Reshaping a Minibinder for a PRC-Barrel Domain Protein, One Variant at a Time

The target is a PRC-barrel domain-containing protein from Actinomycetota, and the binder is a minibinder of 88 residues.

Target sequence: MLFSKSRKHKVVSTGTAETVARVKGFVVDPATRHVVALMVRKSKQGDTLPWTRISGFGPDAVTVADEAAIGPADEPIAALSGKSNTMLKKQAISSFGDHIGTVTDVAFDGDTGAIQSVLVDGEPVPADRLLGVGSYAVVLEAEPTP

Starting binder, the first baseline: MSEEEKEFLKQVEEHLYIVSAEDKEYLPLLVRLRKISETGDVKKVIRYFKEHPELLEKFEKFANKGLGIPKERKEFIKKLKKKVKEAN

Here is the predicted structure of the unmutated complex.
Amino acid sequence: MLFSKSRKHKVVSTGTAETVARVKGFVVDPATRHVVALMVRKSKQGDTLPWTRISGFGPDAVTVADEAAIGPADEPIAALSGKSNTMLKKQAISSFGDHIGTVTDVAFDGDTGAIQSVLVDGEPVPADRLLGVGSYAVVLEAEPTP
Amino acid sequence: MSEEEKEFLKQVEEHLYIVSAEDKEYLPLLVRLRKISETGDVKKVIRYFKEHPELLEKFEKFANKGLGIPKERKEFIKKLKKKVKEAN
């Protein structure tokens, strides 16, 4: 799954078969290298959908059991969330502060939320090199010099 | 080095990357801290924070940028501040 192709997905309640929100963004915990929540819009319930409340993350839609899966961010997720912590179009720097390029996409596992790779100028960087995500940059471990 | 010192340096490095992602202005100081941390010299790391109190302020400001506010991050910042205060 790619962030760029998954943003703006409908969030559909399986209980009512109705669209209850749209995906706005992704909340990533760089320590665990997982998507831990989705930011959503057009919901009366709030702006946050915890990953654990998702029934399915498909190619065309995200499903939840009911709209109550959406709510305000709790304190842990709120600390990682917001526009300043998005990855798409973020500058990428190495662990030694060198500019690498621009984050053009992020690949993740739709079943687990595990980050698989960060695409920098279209080139995949393995997720085990992800060290930080913040308002200025994404930090990636420098490659060993051969 | 001791297991406690290894864990301290690991925590320094994790927080260093959090701050590096947040504040471009401090990157030269953070890169130098990274290089000092790689030597394994805990006393030199602590001295560096004493010489650059603005880095300690940044570490504290961004300490909660992991999932939740884990006890380990709070305890690390408390330990770091104590070590810096006690250093000459």

Everything said here about structure and binding comes from computation; none of it has been measured in a laboratory.

Problem: The first variant carries S20D in helix 1, K24E in the loop after it and V31I in helix 2. Following S20D/K24E/V31I, how does the binder compare with the baseline in its binding to the target?

Solution: It is predicted to bind far worse, so the baseline stands. In the baseline, Ser20 lightly touches the target's Ile93, Tyr136 and Val139, Lys24 lies against Tyr136, and Val31 rests on Phe96. The variant has no reliably modelled pose, so none of these contacts can be counted on. Asp20 may contribute, since it puts a negative charge beside mostly hydrophobic target residues, but the three substitutions can't be separated.

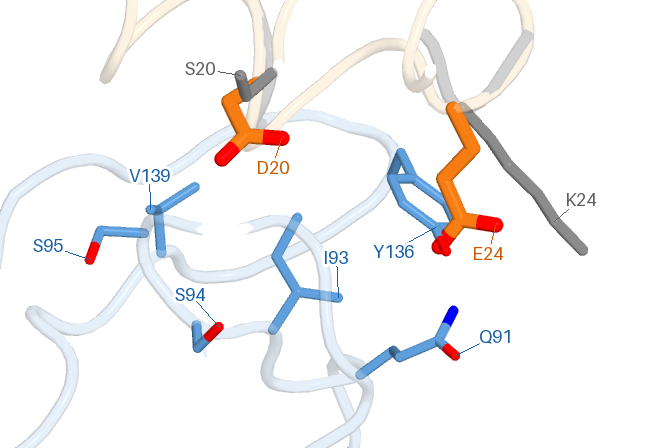
S20D and K24E laid onto the earlier design's pose, with old side chains in gray, new ones in orange and target residues, including Ile93, Tyr136 and Val139, in blue. These views use one predicted model apiece and draw its polar contacts as dashes; the description keeps to bonds found in a majority of the models.

Problem: Two substitutions in helix 1, S20I and A21H, are joined by R34H in helix 2. Is the binder improved by S20I/A21H/R34H?

Solution: It appears not; predicted binding worsens by a large margin, and the baseline is kept. Ala21 starts out packed against the target's Val133, with backbone-to-backbone hydrogen bonds to Ser135, Tyr136 and Ala137, while Arg34 lies on Phe96. The model finds no dependable placement for the variant. Histidine is much bulkier than alanine, which probably suits such a close backbone contact badly, though the other two changes may share the blame.

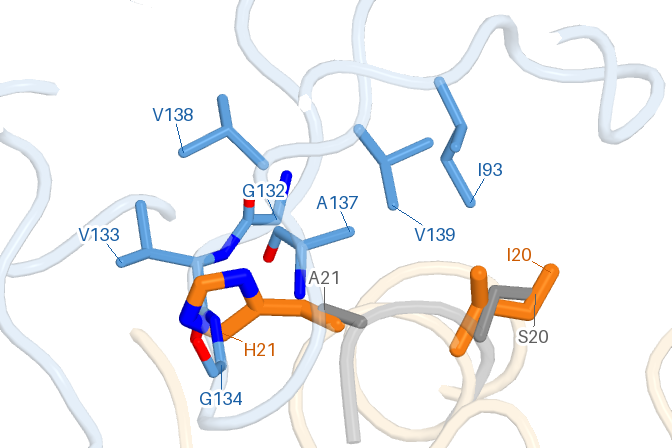
S20I and A21H laid onto the earlier design's pose, near target residues Ile93, Val133, Ala137 and Val139.

Problem: N64D sits in the loop before the last helix and is tested alone. Would it be considered an affinity-maturing change?

Solution: No, predicted affinity stays about flat, and the baseline is unchanged. Asn64 only grazes the target's Ala79, and Asp64 does the same. The binder's Leu67 picks up a contact with Ile77, with no visible benefit. Asparagine and aspartate are close in size, and a residue at the margin of the interface probably has little influence either way.

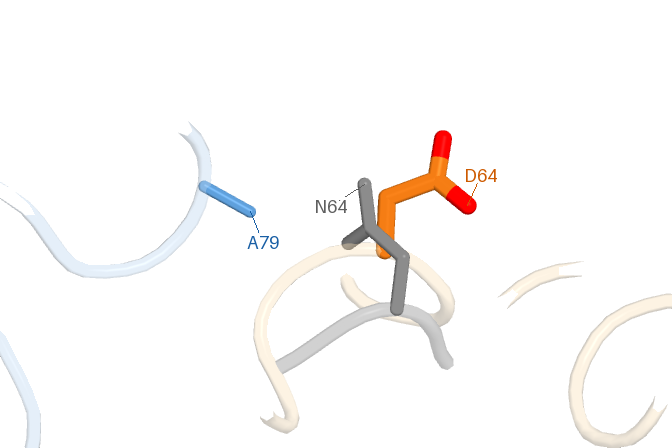
N64D beside the target's Ala79.

Problem: This variant combines Y17F in helix 1, D23L in the loop that follows and L67D in the loop before the last helix. How does Y17F/D23L/L67D alter the interaction between the binder and the target?

Solution: The interaction is predicted to be greatly diminished, and the baseline stays. Tyr17 normally packs against the target's Ser95, Leu131 and Val139. Leu67 packs on Asp29, Val36 and Leu80, and its backbone hydrogen-bonds to Asp29. No confident placement survives the three changes. One likely problem is Asp67, whose negative charge would sit near the target's own Asp29. The trial can't say how much Tyr17's lost hydroxyl matters.

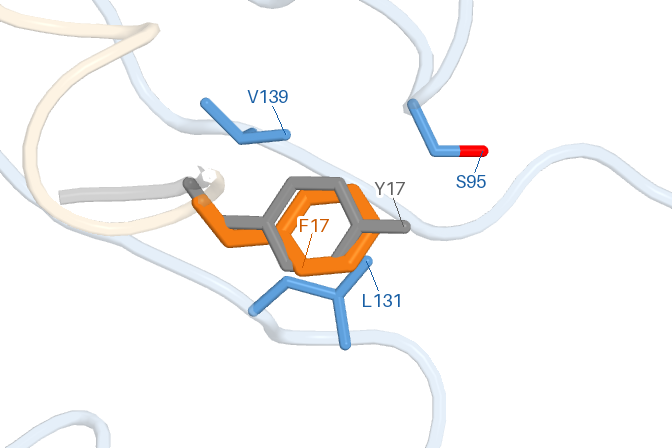
Y17F laid onto the earlier design's pose, near the target's Ser95, Leu131 and Val139.

Problem: Next come E22G in helix 1, R34K in helix 2 and K65Y in the loop before the last helix. Is E22G/R34K/K65Y favourable or unfavourable for binding?

Solution: Strongly unfavourable, by prediction, so nothing is carried forward. Glu22 packs on the target's Gly134 and Ser135 and hydrogen-bonds to Ser135 through both its backbone and its side chain. Glycine has no side chain with which to make that second kind of bond, a plausible part of the loss. Arg34's contact with Phe96 and Lys65's light touch on Ala79 and Leu80 also go unconfirmed, because the variant's pose is not trustworthy.

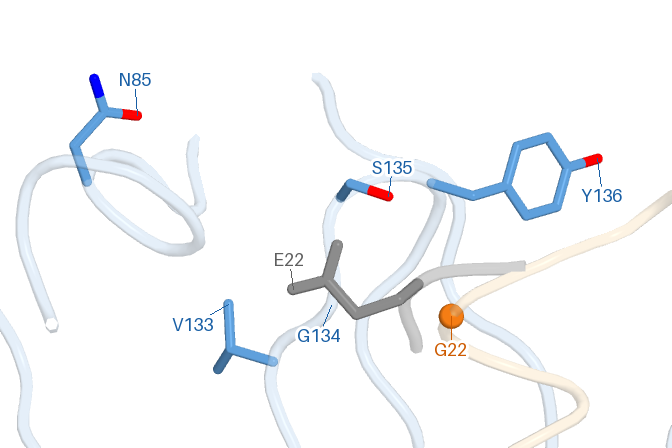
E22G near the target's Val133, Gly134, Ser135 and Tyr136.

Problem: A21V in helix 1, R34Y in helix 2 and L67N in the later loop are made together. Does A21V/R34Y/L67N reduce binding to the target?

Solution: Yes, the computed binding drops sharply, and the baseline is retained. The three original residues cover separate parts of the target: Ala21 meets the strand and loop around Val133 to Ala137, Arg34 meets Phe96, and Leu67 meets Asp29, Val36 and Leu80. None of those contacts is reliably kept. Asn67 is more polar than leucine and probably less at home beside Val36 and Leu80, but no single substitution can be held responsible.

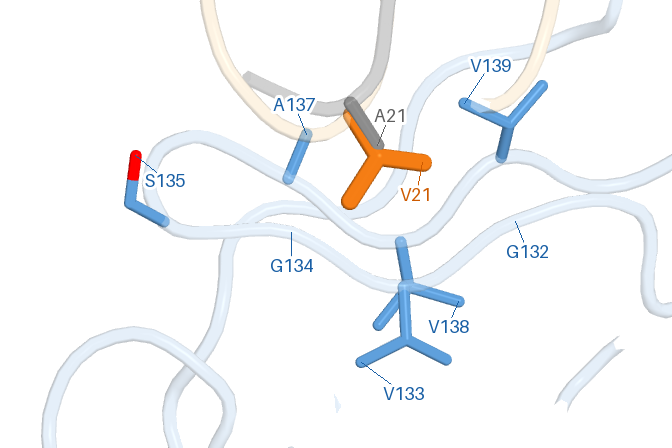
A21V laid onto the earlier design's pose, among target residues Val133, Gly134, Ser135 and Ala137.

Problem: Y17L changes one residue in helix 1. Following it, how does the binder compare with the baseline in its binding to the target?

Solution: It is predicted to bind far worse, and here a single substitution accounts for the result. The baseline remains. Tyr17 packs on the target's Ser95, Leu131 and Val139, and with Leu17 the model no longer commits to a pose. Leucine is hydrophobic but lacks both the aromatic ring and the hydroxyl, so greasiness alone is probably not enough here.

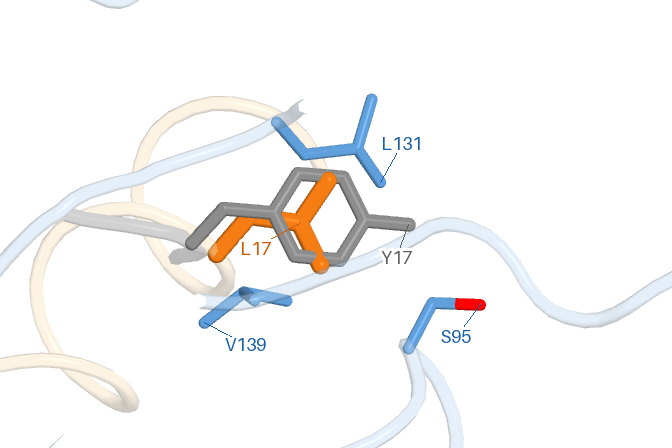
Y17L near the target's Ser95, Leu131 and Val139.

Problem: R73Y falls in helix 5, near the edge of the interface. Is the binder improved by it?

Solution: It appears not; the prediction is much worse, and the baseline holds. Arg73 makes only slight contact with the target's Ala31, yet the variant has no dependable modelled pose. So small a contact doesn't explain so large a drop. The substitution does remove a positive charge, but whether that matters is not something the contacts reveal.

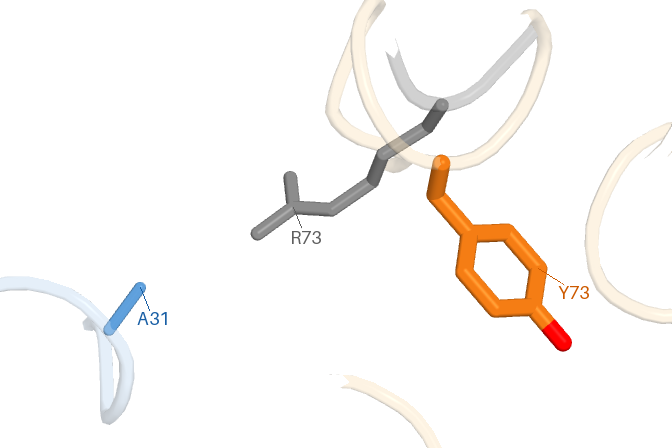
R73Y laid onto the earlier design's pose, near the target's Ala31.

Problem: K65M replaces a charged loop residue with a hydrophobic one of similar length. Would it be considered an affinity-maturing change?

Solution: No, it is predicted to erode affinity, plainly though not catastrophically, so Lys65 stays. Met65 brushes the target's Ala79 and Leu80 just as Lys65 does. The recorded difference lies elsewhere: the binder's Leu27 no longer packs on Tyr136. Losing the lysine's positive charge may also count, but the local contacts don't settle it.

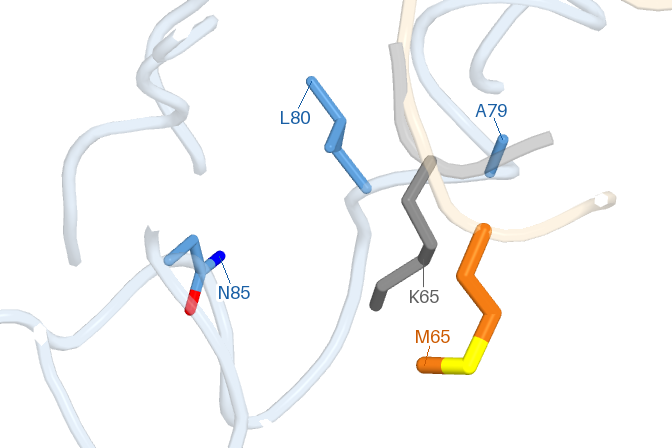
K65M near the target's Ala79, Leu80 and Asn85.

Problem: E22V in helix 1 is paired with two neighbouring loop changes, K65L and G66K. How does E22V/K65L/G66K alter the interaction between the binder and the target?

Solution: The modelled interaction is greatly diminished, and the baseline is kept. Glu22's hydrogen bonds to the target's Ser135 are no longer reliably present, nor are the light touches of Lys65 on Ala79 and Leu80 and of Gly66 on Asp29 and Leu80. Valine's side chain cannot hydrogen-bond, which probably hurts at position 22. The loop changes may add to the damage.

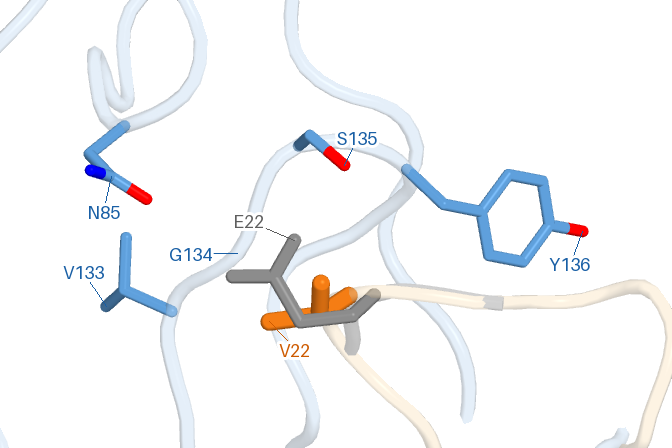
E22V laid onto the earlier design's pose, near the target's Val133, Gly134, Ser135 and Tyr136.

Problem: F49L lies in helix 3, away from the target. Is it favourable or unfavourable for binding?

Solution: Favourable, according to the prediction, and F49L becomes part of the new baseline. Neither Phe49 nor Leu49 makes a steady contact with the target. The binder's Leu27 even stops packing on Tyr136, the same loss seen with K65M, so that contact alone cannot decide the outcome. An effect inside the binder itself is possible, but the contacts don't explain the gain.

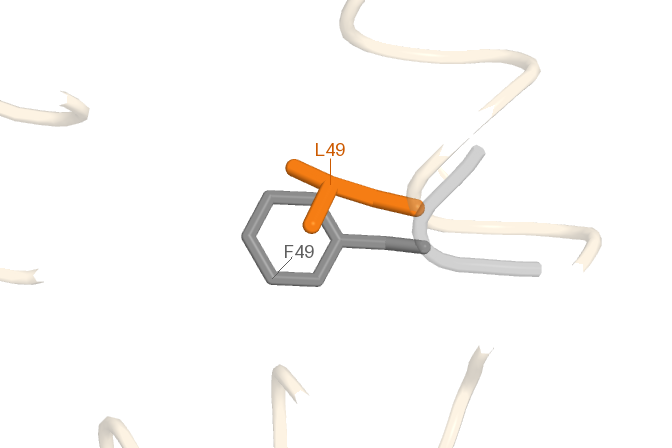
F49L, with no target residue close enough to be drawn.

Problem: A21G, made on the baseline that now carries Leu49, trims a helix 1 residue down to no side chain. Does it reduce binding to the target?

Solution: Yes, by a wide margin in the model, so Ala21 stays. Gly21 keeps backbone hydrogen bonds with the target's Tyr136 and Ala137 but loses the one with Ser135, along with the packing on Val133. Elsewhere, the binder's Tyr17 comes off Ser95 and Arg34 comes off Phe96. Alanine's small methyl group probably matters here, both for touching Val133 and because glycine makes a helix more flexible.

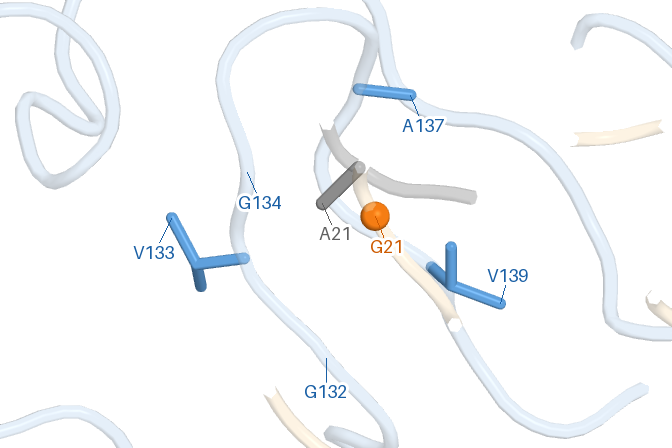
A21G near the target's Gly132, Val133, Gly134 and Ala137.

Problem: S20M in helix 1, D23T in the next loop and L67Y in the later loop are introduced together. Following S20M/D23T/L67Y, how does the binder compare with the baseline in its binding to the target?

Solution: It is predicted to bind better, and all three substitutions are carried forward. Met20 packs on the target's Ser95 and Val139, where Ser20 made only light contacts. Leu67, which packed on Pro30 and Ala31, gives way to Tyr67, which reaches Asp29, Pro30 and Leu80 and hydrogen-bonds through its side chain to the backbone of Val133. Thr23 still merely grazes Tyr136. The gains come despite Tyr17 losing Ser95 and Leu27 losing Ile93. Larger side chains at 20 and 67 probably help, but the trio was not split.

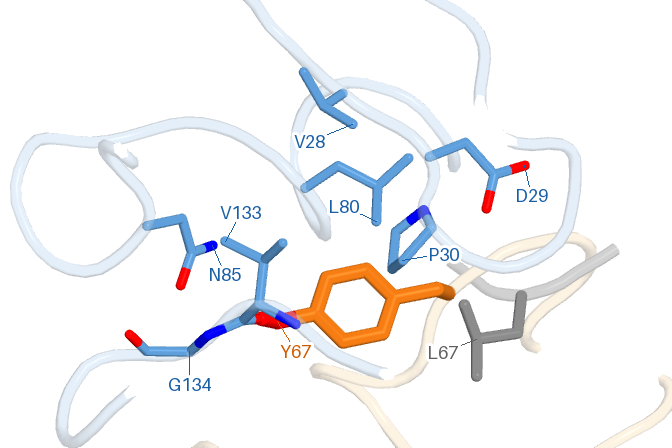
L67Y near the target's Asp29, Pro30, Leu80 and Val133.

Problem: V31H swaps a hydrophobic residue in helix 2 for a polar aromatic one. Is the binder improved by it?

Solution: It appears not; predicted binding is far worse, and Val31 remains. His31 still packs on the target's Phe96, and the binder's Glu22 even gains packing on Ser135. Contact counts therefore miss the problem. Histidine is larger and more polar than valine, which may fit this position poorly, but that is only an inference.

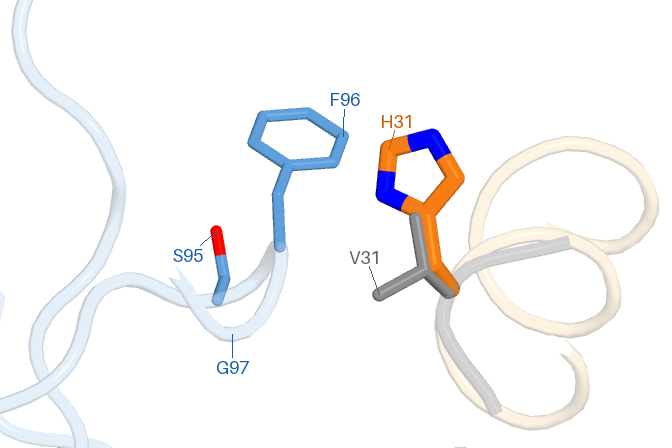
V31H near the target's Ser95, Phe96 and Gly97.

Problem: K35F puts an aromatic residue in helix 2, a little further along. Would it be considered an affinity-maturing change?

Solution: No, affinity is expected to stay about the same, so the baseline doesn't move. Lys35 packs on the target's Phe96, whereas Phe35 makes no steady contact. An aromatic residue near an aromatic target residue does not guarantee stacking. The contact appears dispensable, perhaps because Val31 and Arg34 also cover Phe96.

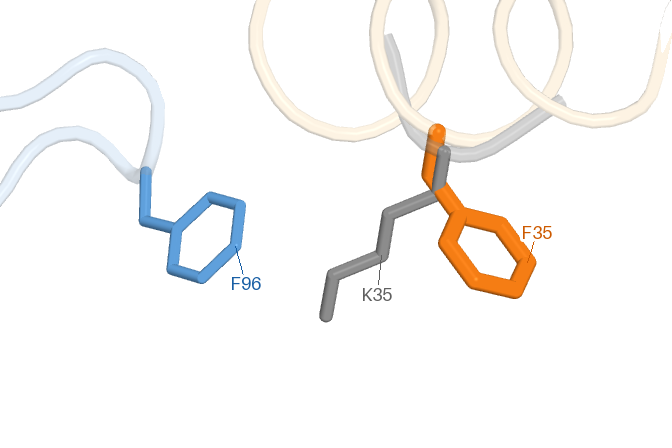
K35F near the target's Phe96.

Problem: E22N in helix 1 is combined with L27Q and E38Q, both in helix 2. How does E22N/L27Q/E38Q alter the interaction between the binder and the target?

Solution: It leaves the predicted interaction roughly unaltered, and the baseline stays. Asn22 keeps the packing on Gly134 and the hydrogen bonds to Ser135 from both backbone and side chain. Gln27 loses Leu27's packing on Gly97 and only skims Ile93 and Tyr136, while Gln38 gives up a slight touch on Phe96. Arg34 gains Ser95. Asparagine is polar and can still hydrogen-bond, a likely reason position 22 tolerates it.

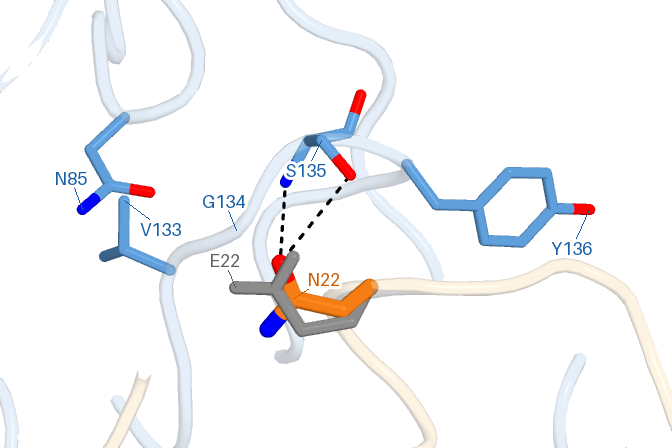
E22N near the target's Val133, Gly134, Ser135 and Tyr136.

Problem: E14K reverses a charge in helix 1. Is it favourable or unfavourable for binding?

Solution: Neither; the prediction looks neutral, and the baseline is kept. Neither Glu14 nor Lys14 touches the target steadily. Tyr17 regains its packing on the target's Ser95, but that brings no clear improvement. With no partner nearby, the reversed charge probably has little to act on.

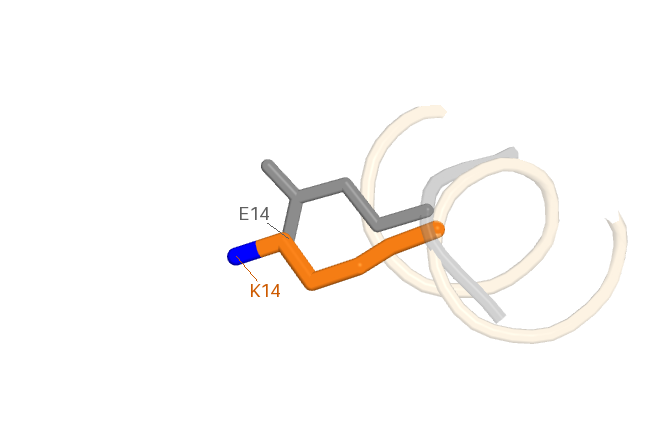
E14K, with no target residue close enough to be drawn.

The overall best is therefore the design carrying S20M/D23T/F49L/L67Y, predicted to bind far better than the starting binder, with a confidently modelled interface.

Final binder sequence: MSEEEKEFLKQVEEHLYIVMAETKEYLPLLVRLRKISETGDVKKVIRYLKEHPELLEKFEKFANKGYGIPKERKEFIKKLKKKVKEAN

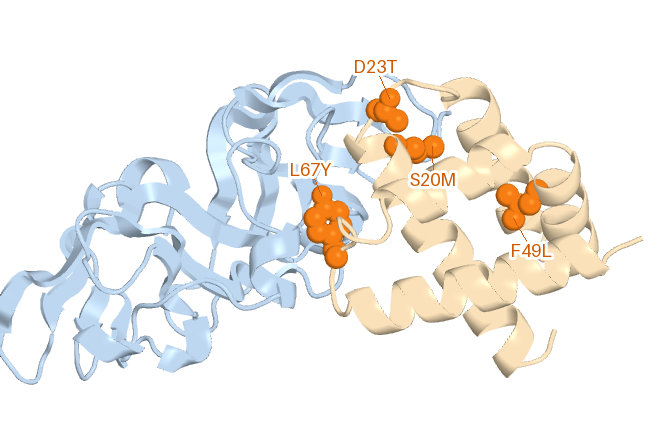
The whole final complex, with the target in pale blue, the binder in pale orange and the side chains that differ from the start as orange spheres.

What does this target want from a binder? The predictions favor a helix 1 that keeps Tyr17 against Leu131, since leucine fails there alone. Position 21 wants alanine: glycine fails alone, and valine and histidine appear only in failed combinations. Position 22 wants a polar side chain that can hydrogen-bond to the target's Ser135. Glutamate does this and asparagine seems to, while glycine and valine fail in company with other changes.

Around the target's Phe96, the predictions favor valine at 31 and give no reason to replace Arg34, whose substitutes were all tested in failing groups. Lys35 is more negotiable. Methionine at 20 and tyrosine at 67 look like good ways to fill space beside Ser95 and Val139, and beside Asp29, Pro30 and Leu80, though they arrived together with Thr23. Aspartate at either position is best avoided, with the same caution about combined edits.

Lys65 and Arg73 are worth keeping despite their modest contacts, and Leu49 is worth keeping with none. Contacts are a useful guide to this interface, but they don't account for every predicted gain or loss.